# Changes to a nanobody against a Streptomyces lipocalin/fatty-acid binding family protein

Target sequence: MQNSKWDLASSPDDPAWDTFLTAMGVSETHRKKLAKIRPSEELRISGNVWTLTTRSELGDHEITFTLGEPVPATILYGGPDGTTVFTKDGGNKLVQTFRFEGKTATIIREYSNGRMKVSCATNGVSAERWYTGG

Starting nanobody (the binder), numbered sequentially along the chain: DVQLVESGGGSVQAGGSLRLSCAASGRTSNIDYLAWFRQAPGKEREFVVAIFRSVDLISYADSVKGRFTISVDNAKDTVYLQMNSLKPEDTAVYYCAAEVWNSSTGKWEYYWGLGTQVTVSS

Backbone model:
């Protein structure tokens, strides 16, 4: 897993994604804005310090972390504050668990040649998105 | 207040097995995240394995996957690490960590044990 930059390639206006955002507590007003944007993600790794940056017309968001150590975060535009933990599963999966308001969400990023798949799940609801880049 | 106490470390020949325990005491009813880390001499502490009990998710570091198994005994508030097929590079102090809800502050708190030594001879 290496420094990389990714642009959303799947539809931002997807019913499964909207349902996931609803389960995360994102208001209809914020979900309508999110349905119109194509964010990018940048992963940077320097020793034990990882930085994940999401950029869009709605602003930039950055999380700096060490694998396995919880950090406070807001991970969604219009979403709740919580704590997040990043771990790895194999060479190509970055596993993120986010804890908020007595709930847990999982966000699994699977990196391959030119493609990153993001699988999100919380409380029985799931969505997939995918990005292109490298 | 929460305390984590590791045990089960020791010396073993390469190819051998050890089972580590991490006993939690104090305010343990709200523990969900449990993890093992290790630190070899002169190295930075590294992630080994974690379990998120509320979502039944277990994540292993690549270097231990297939050889190490985490498990939890909820009745004893104890997490275990079964280490098989041990290698000299597994030599380290092993630490248990937990994230615990604190109702007084409304925040999750992160606790570390003091560690247990594992030595694997070639």

All structures and binding effects described here are computed predictions, not laboratory measurements.

## Step 1: L57F

The binder's Leu57, in CDR2, only grazes target Val95 and Thr97. With phenylalanine in its place, predicted binding is weaker, and the starting design remains the running best. The variant cannot be placed reliably on the target. One possibility is that a rigid ring fits poorly at this edge of the interface.

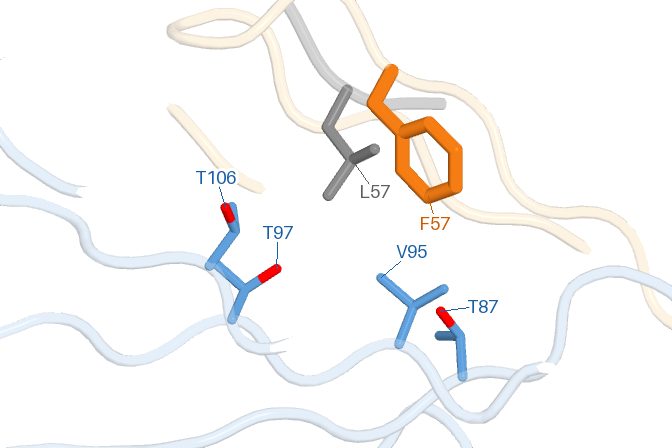
L57F beside target Thr87, Val95, Thr97 and Thr106, with the old side chain gray, the new one orange and target residues blue. The close-ups each come from a single predicted structure, whose polar contacts are dashed; some don't hold up in repeat predictions, and the text doesn't count them.

## Step 2: T105S and Y110P

Both changes lie in the binder's CDR3. Thr105 has no persistent target contact, while Tyr110 hydrogen-bonds to the backbone of target Gly68 and rests against Glu69 and Pro70. Predicted binding is essentially unchanged, and neither change is kept.

Neither new residue holds a target contact, and the salt bridge from binder Asp32 to target Arg99 disappears. These interactions may contribute little, or their loss may be offset.

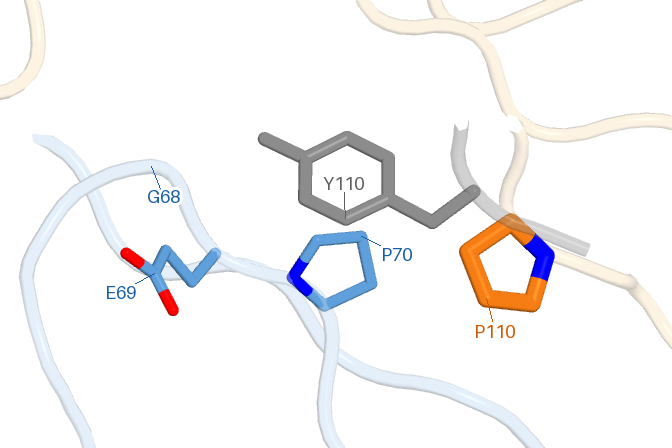
Y110P with target Gly68, Glu69 and Pro70.

## Step 3: W108Y

Trp108, in the binder's CDR3, lies against target Arg99. Tyrosine here makes the modelled interaction much stronger, and this variant becomes the running best.

Tyr108 retains the Arg99 contact, reaches target Thr83 and hydrogen-bonds to the backbone of target Gly102. The smaller ring probably places its hydroxyl where the loop backbone can meet it.

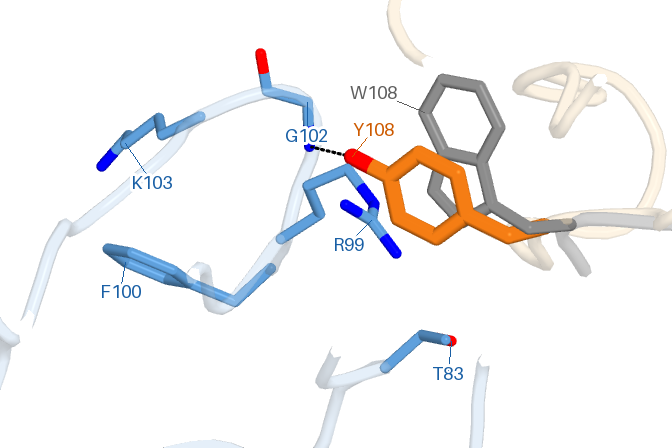
W108Y with target Thr83, Arg99, Phe100, Gly102 and Lys103.

## Step 4: F52L and S54A

In the binder's CDR2, Phe52 sits against target Val85 and Thr97, and Ser54 hydrogen-bonds to target Thr104. When both are replaced, the modelled interface deteriorates sharply, so the pair is discarded.

No dependable binding arrangement emerges. Losing a flat ring over the target's strands, a hydrogen-bonding hydroxyl, or both could be responsible; this step cannot separate them.

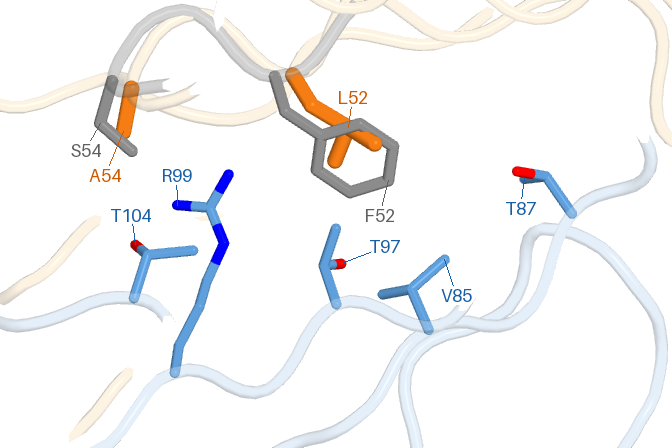
F52L and S54A with target Val85, Thr87, Thr97, Arg99 and Thr104.

## Step 5: Y33A

The binder's Tyr33, in CDR1, hydrogen-bonds to the backbone of target Gly68 and touches Pro70 and Val85. The alanine variant is expected to be a far weaker binder, and Tyr33 stays.

Its position on the target is uncertain. A methyl group presumably cannot replace a side chain that joins a target loop to a strand through both packing and hydrogen bonding.

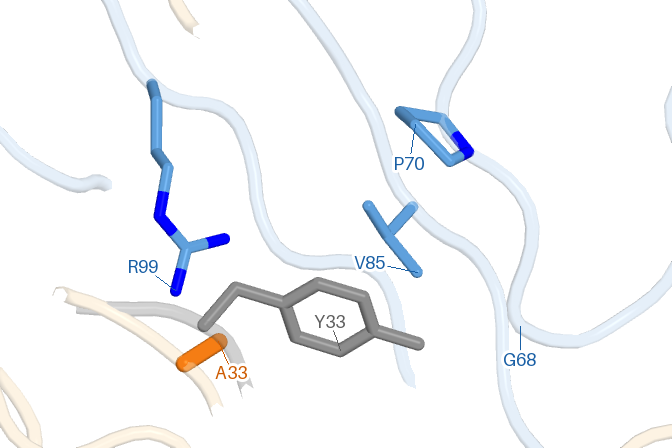
Y33A with target Gly68, Pro70, Val85 and Arg99.

## Step 6: W101Y

Trp101, in the binder's CDR3, leans against the target's Glu101. Predicted binding is greatly improved with tyrosine, which joins Tyr108 in the running best.

Tyr101 touches both Glu101 and Gly102 of the target. Glycine leaves the loop backbone exposed, and the smaller ring may settle against it more closely than tryptophan can.

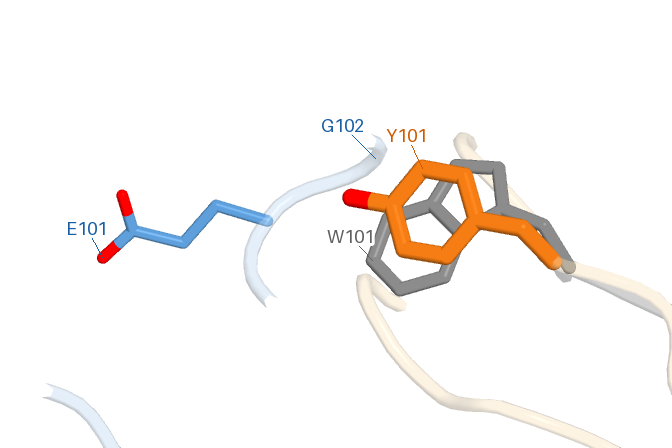
W101Y with target Glu101 and Gly102.

## Step 7: D56S

Asp56, in the binder's CDR2, makes no lasting contact with the target. Serine at this position leaves predicted binding much weaker and is not adopted.

Ser56 has no persistent contact either, so the contacts do not explain the result. An effect on loop shape or charge is possible.

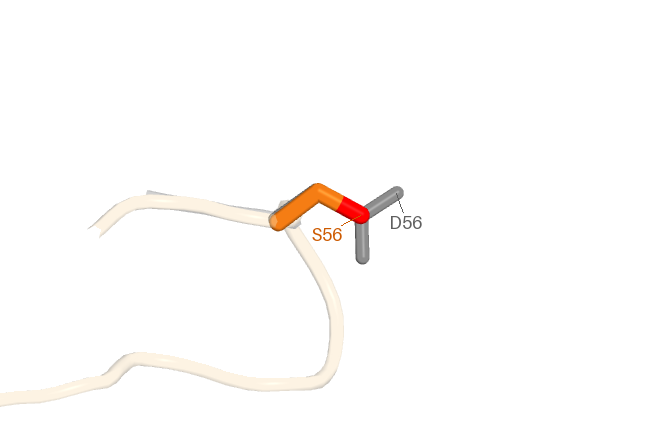
D56S, with no target residue close enough to be drawn.

## Step 8: Y101E

The binder's Tyr101, which rests against target Glu101 and Gly102, becomes glutamate. The modelled interaction gets much weaker, and the running best keeps its tyrosine.

The new side chain only brushes target Gly102. Loss of the ring's packing surface is a likely cause, perhaps compounded by repulsion from the target's own Glu101.

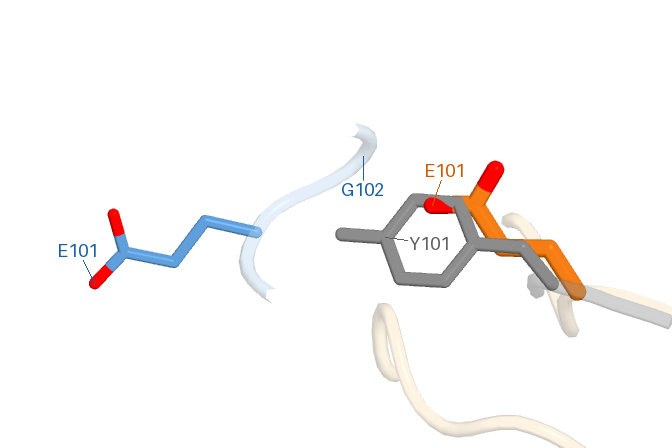
Y101E with target Glu101 and Gly102.

## Step 9: I31A and I58T

Neither Ile31 in the binder's CDR1 nor Ile58 in its CDR2 has a stable target contact. With the two changes together, predicted binding is stronger, and both enter the running best.

The new residues also form no stable contacts, but binder Glu99 now packs against target Thr83. The benefit may come indirectly from how the loops settle, and it cannot be assigned to either change alone.

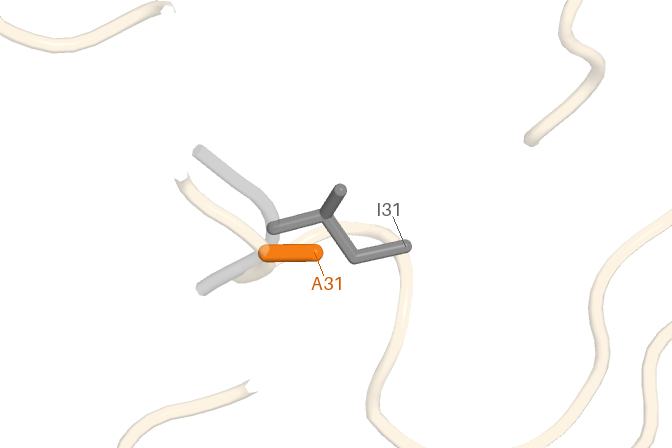
I31A, with no target residue near enough to be drawn.

## Step 10: D32G

Asp32, in the binder's CDR1, forms a salt bridge with target Arg99. Glycine leaves predicted binding about the same, so the running best retains Asp32.

Gly32 makes only marginal contact with the arginine. As step 2 also suggests, this salt bridge seems dispensable, possibly because binder Glu99 also pairs with Arg99 in the running best.

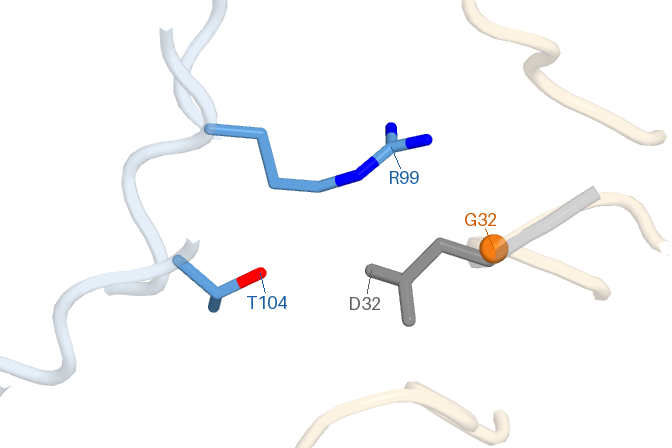
D32G with target Arg99 and Thr104.

## Step 11: Y108F

In the running best, binder Tyr108 contacts target Thr83, Arg99 and Phe100, and hydrogen-bonds to the backbones of Phe100 and Gly102. Phenylalanine removes only its hydroxyl. Predicted binding is severely reduced, and the change is dropped.

Phe108 keeps just the Arg99 contact, much like the original tryptophan. This suggests that the hydroxyl both anchors the side chain to the target loop and positions the ring for wider packing.

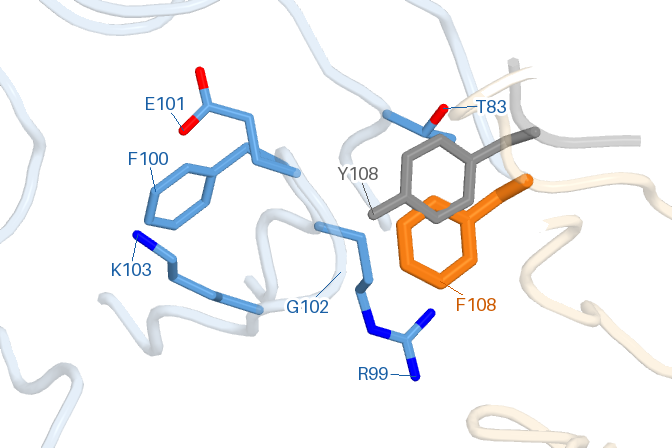
Y108F with target Thr83 and the stretch from Arg99 to Lys103.

## Step 12: L57W

Binder Leu57, in light contact with target Val95 and Thr97, is replaced by tryptophan. This design is expected to be a much weaker binder, so leucine remains.

Trp57 does rest against Val95, but binder Val55 loses its contact with target Thr106. Together with step 1, this suggests that aromatic bulk here disturbs the seating of CDR2, outweighing any added contact.

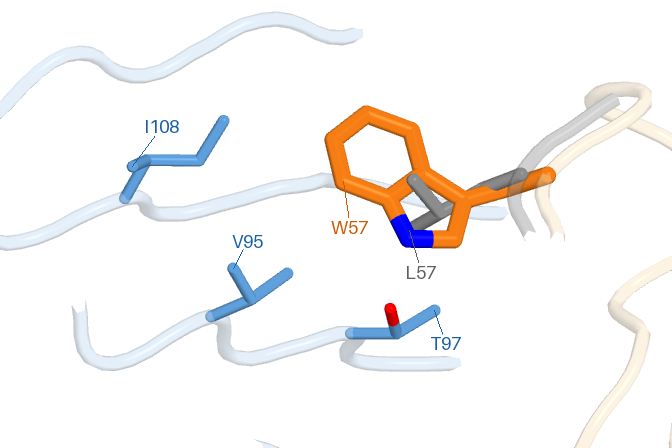
L57W with target Val95, Thr97 and Ile108.

## Step 13: Y101N

Asparagine replaces the binder's Tyr101, whose ring lies against target Glu101 and Gly102. The modelled interface deteriorates greatly, and the running best stands.

Asn101 has no lasting target contact. Binder Tyr108 also loses its packing against target Phe100 and its hydrogen bonds to the Phe100 and Gly102 backbones. Elsewhere, binder Asp62 gains packing and a backbone hydrogen bond with target Gly90, and binder Tyr110 bonds to the target Gly68 backbone, without making up the loss.

Because asparagine is neutral, charge repulsion alone cannot account for the results at this position. The ring itself appears important, and may help hold Tyr108 in place.

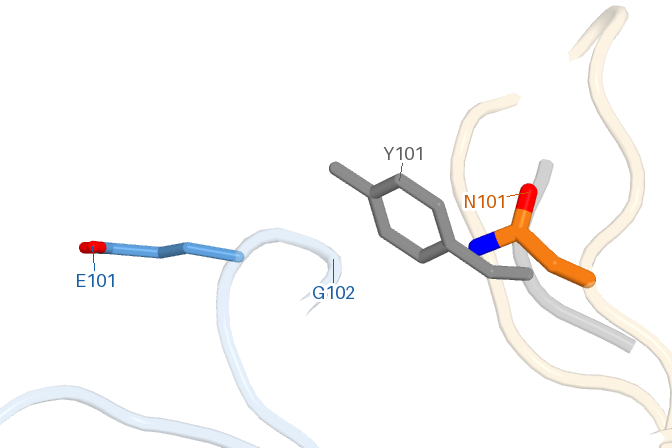
Y101N with target Glu101 and Gly102.

## Step 14: E99T and Y108K

The binder's Glu99, in CDR3, touches target Pro70, Thr83 and Arg99, hydrogen-bonding to the threonine and forming a salt bridge with the arginine. Binder Tyr108 also contacts Thr83 and Arg99, and holds the loop at Phe100 and Gly102. With both replaced, predicted binding is far weaker, and neither change is carried forward.

The complex has no well-defined arrangement. Removing an acid and a ring while adding a positive charge near target Arg99 is plausibly unfavorable, though the pair does not reveal each change's share.

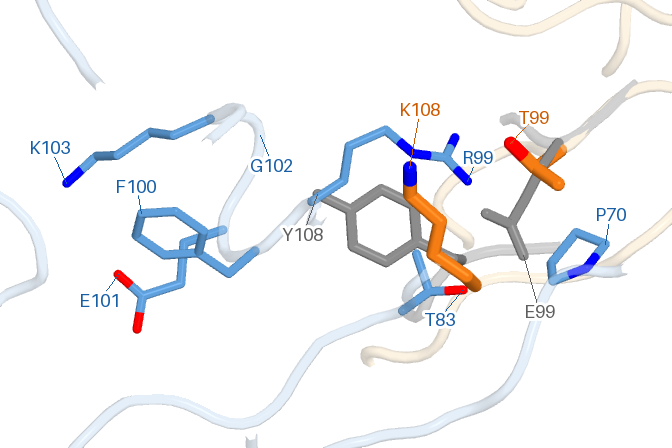
Y108K and E99T, laid onto the earlier design's pose, with target Pro70, Thr83 and Arg99 through Lys103.

## Step 15: E99T

Threonine now replaces binder Glu99, the partner of target Pro70, Thr83 and Arg99, while Tyr108 is left intact. The modelled interaction again gets much weaker, and Glu99 is retained.

Thr99 only skims Pro70. Short and uncharged, it probably cannot reach Thr83 or complement Arg99. This change is therefore enough for a large predicted loss, which leaves the separate effect of Y108K unknown.

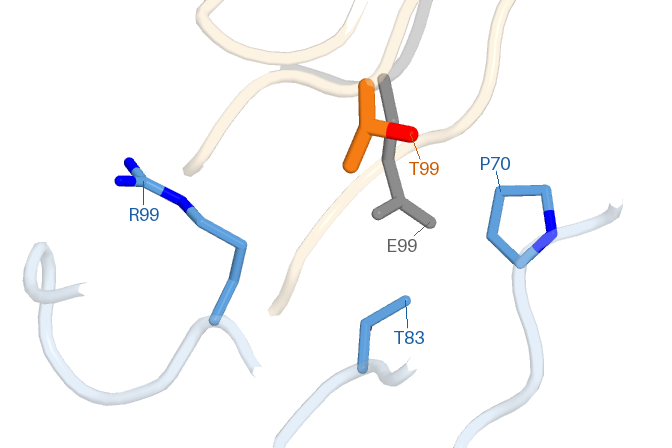
E99T with target Pro70, Thr83 and Arg99.

## The final design

The best design overall is that of step 9, carrying I31A, I58T, W101Y and Y108 in place of the original tryptophan (W108Y). It is expected to be a much stronger binder than the starting nanobody, and its interface is modelled with confidence.

Final sequence: DVQLVESGGGSVQAGGSLRLSCAASGRTSNADYLAWFRQAPGKEREFVVAIFRSVDLTSYADSVKGRFTISVDNAKDTVYLQMNSLKPEDTAVYYCAAEVYNSSTGKYEYYWGLGTQVTVSS

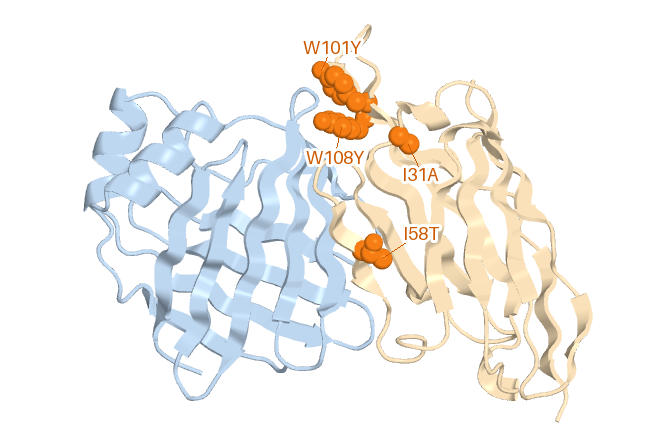
The final complex, with the target pale blue, the binder pale orange and side chains that differ from the start as orange spheres.

## What the predictions favor

Around target Arg99 and the loop that follows it, the predictions favor a pair of CDR3 tyrosines. Binder position 108 needs a ring with a hydroxyl that reaches the loop backbone. Position 101 needs a ring against target Glu101 and Gly102, with tyrosine preferred to tryptophan. Binder Glu99 supplies a long acidic side chain for target Thr83 and Arg99, whereas the salt bridge from binder Asp32 appears optional.

Across the target's strands and its Gly68–Pro70 loop, the predictions favor keeping binder Tyr33 and the Phe52/Ser54 pair. Framework contacts persist but are untested: binder Phe37 and Phe47 lie against that loop region, and binder Asp62 and Lys65 pair with target Lys88 and Asp89.

Away from direct contact, binder Ala31 and Thr58 are favored together, and Asp56 is best preserved for reasons that remain unclear. The predictions argue against aromatic bulk at binder position 57, glutamate or asparagine at 101, a shorter neutral residue at 99, and loss of the hydroxyl at 108.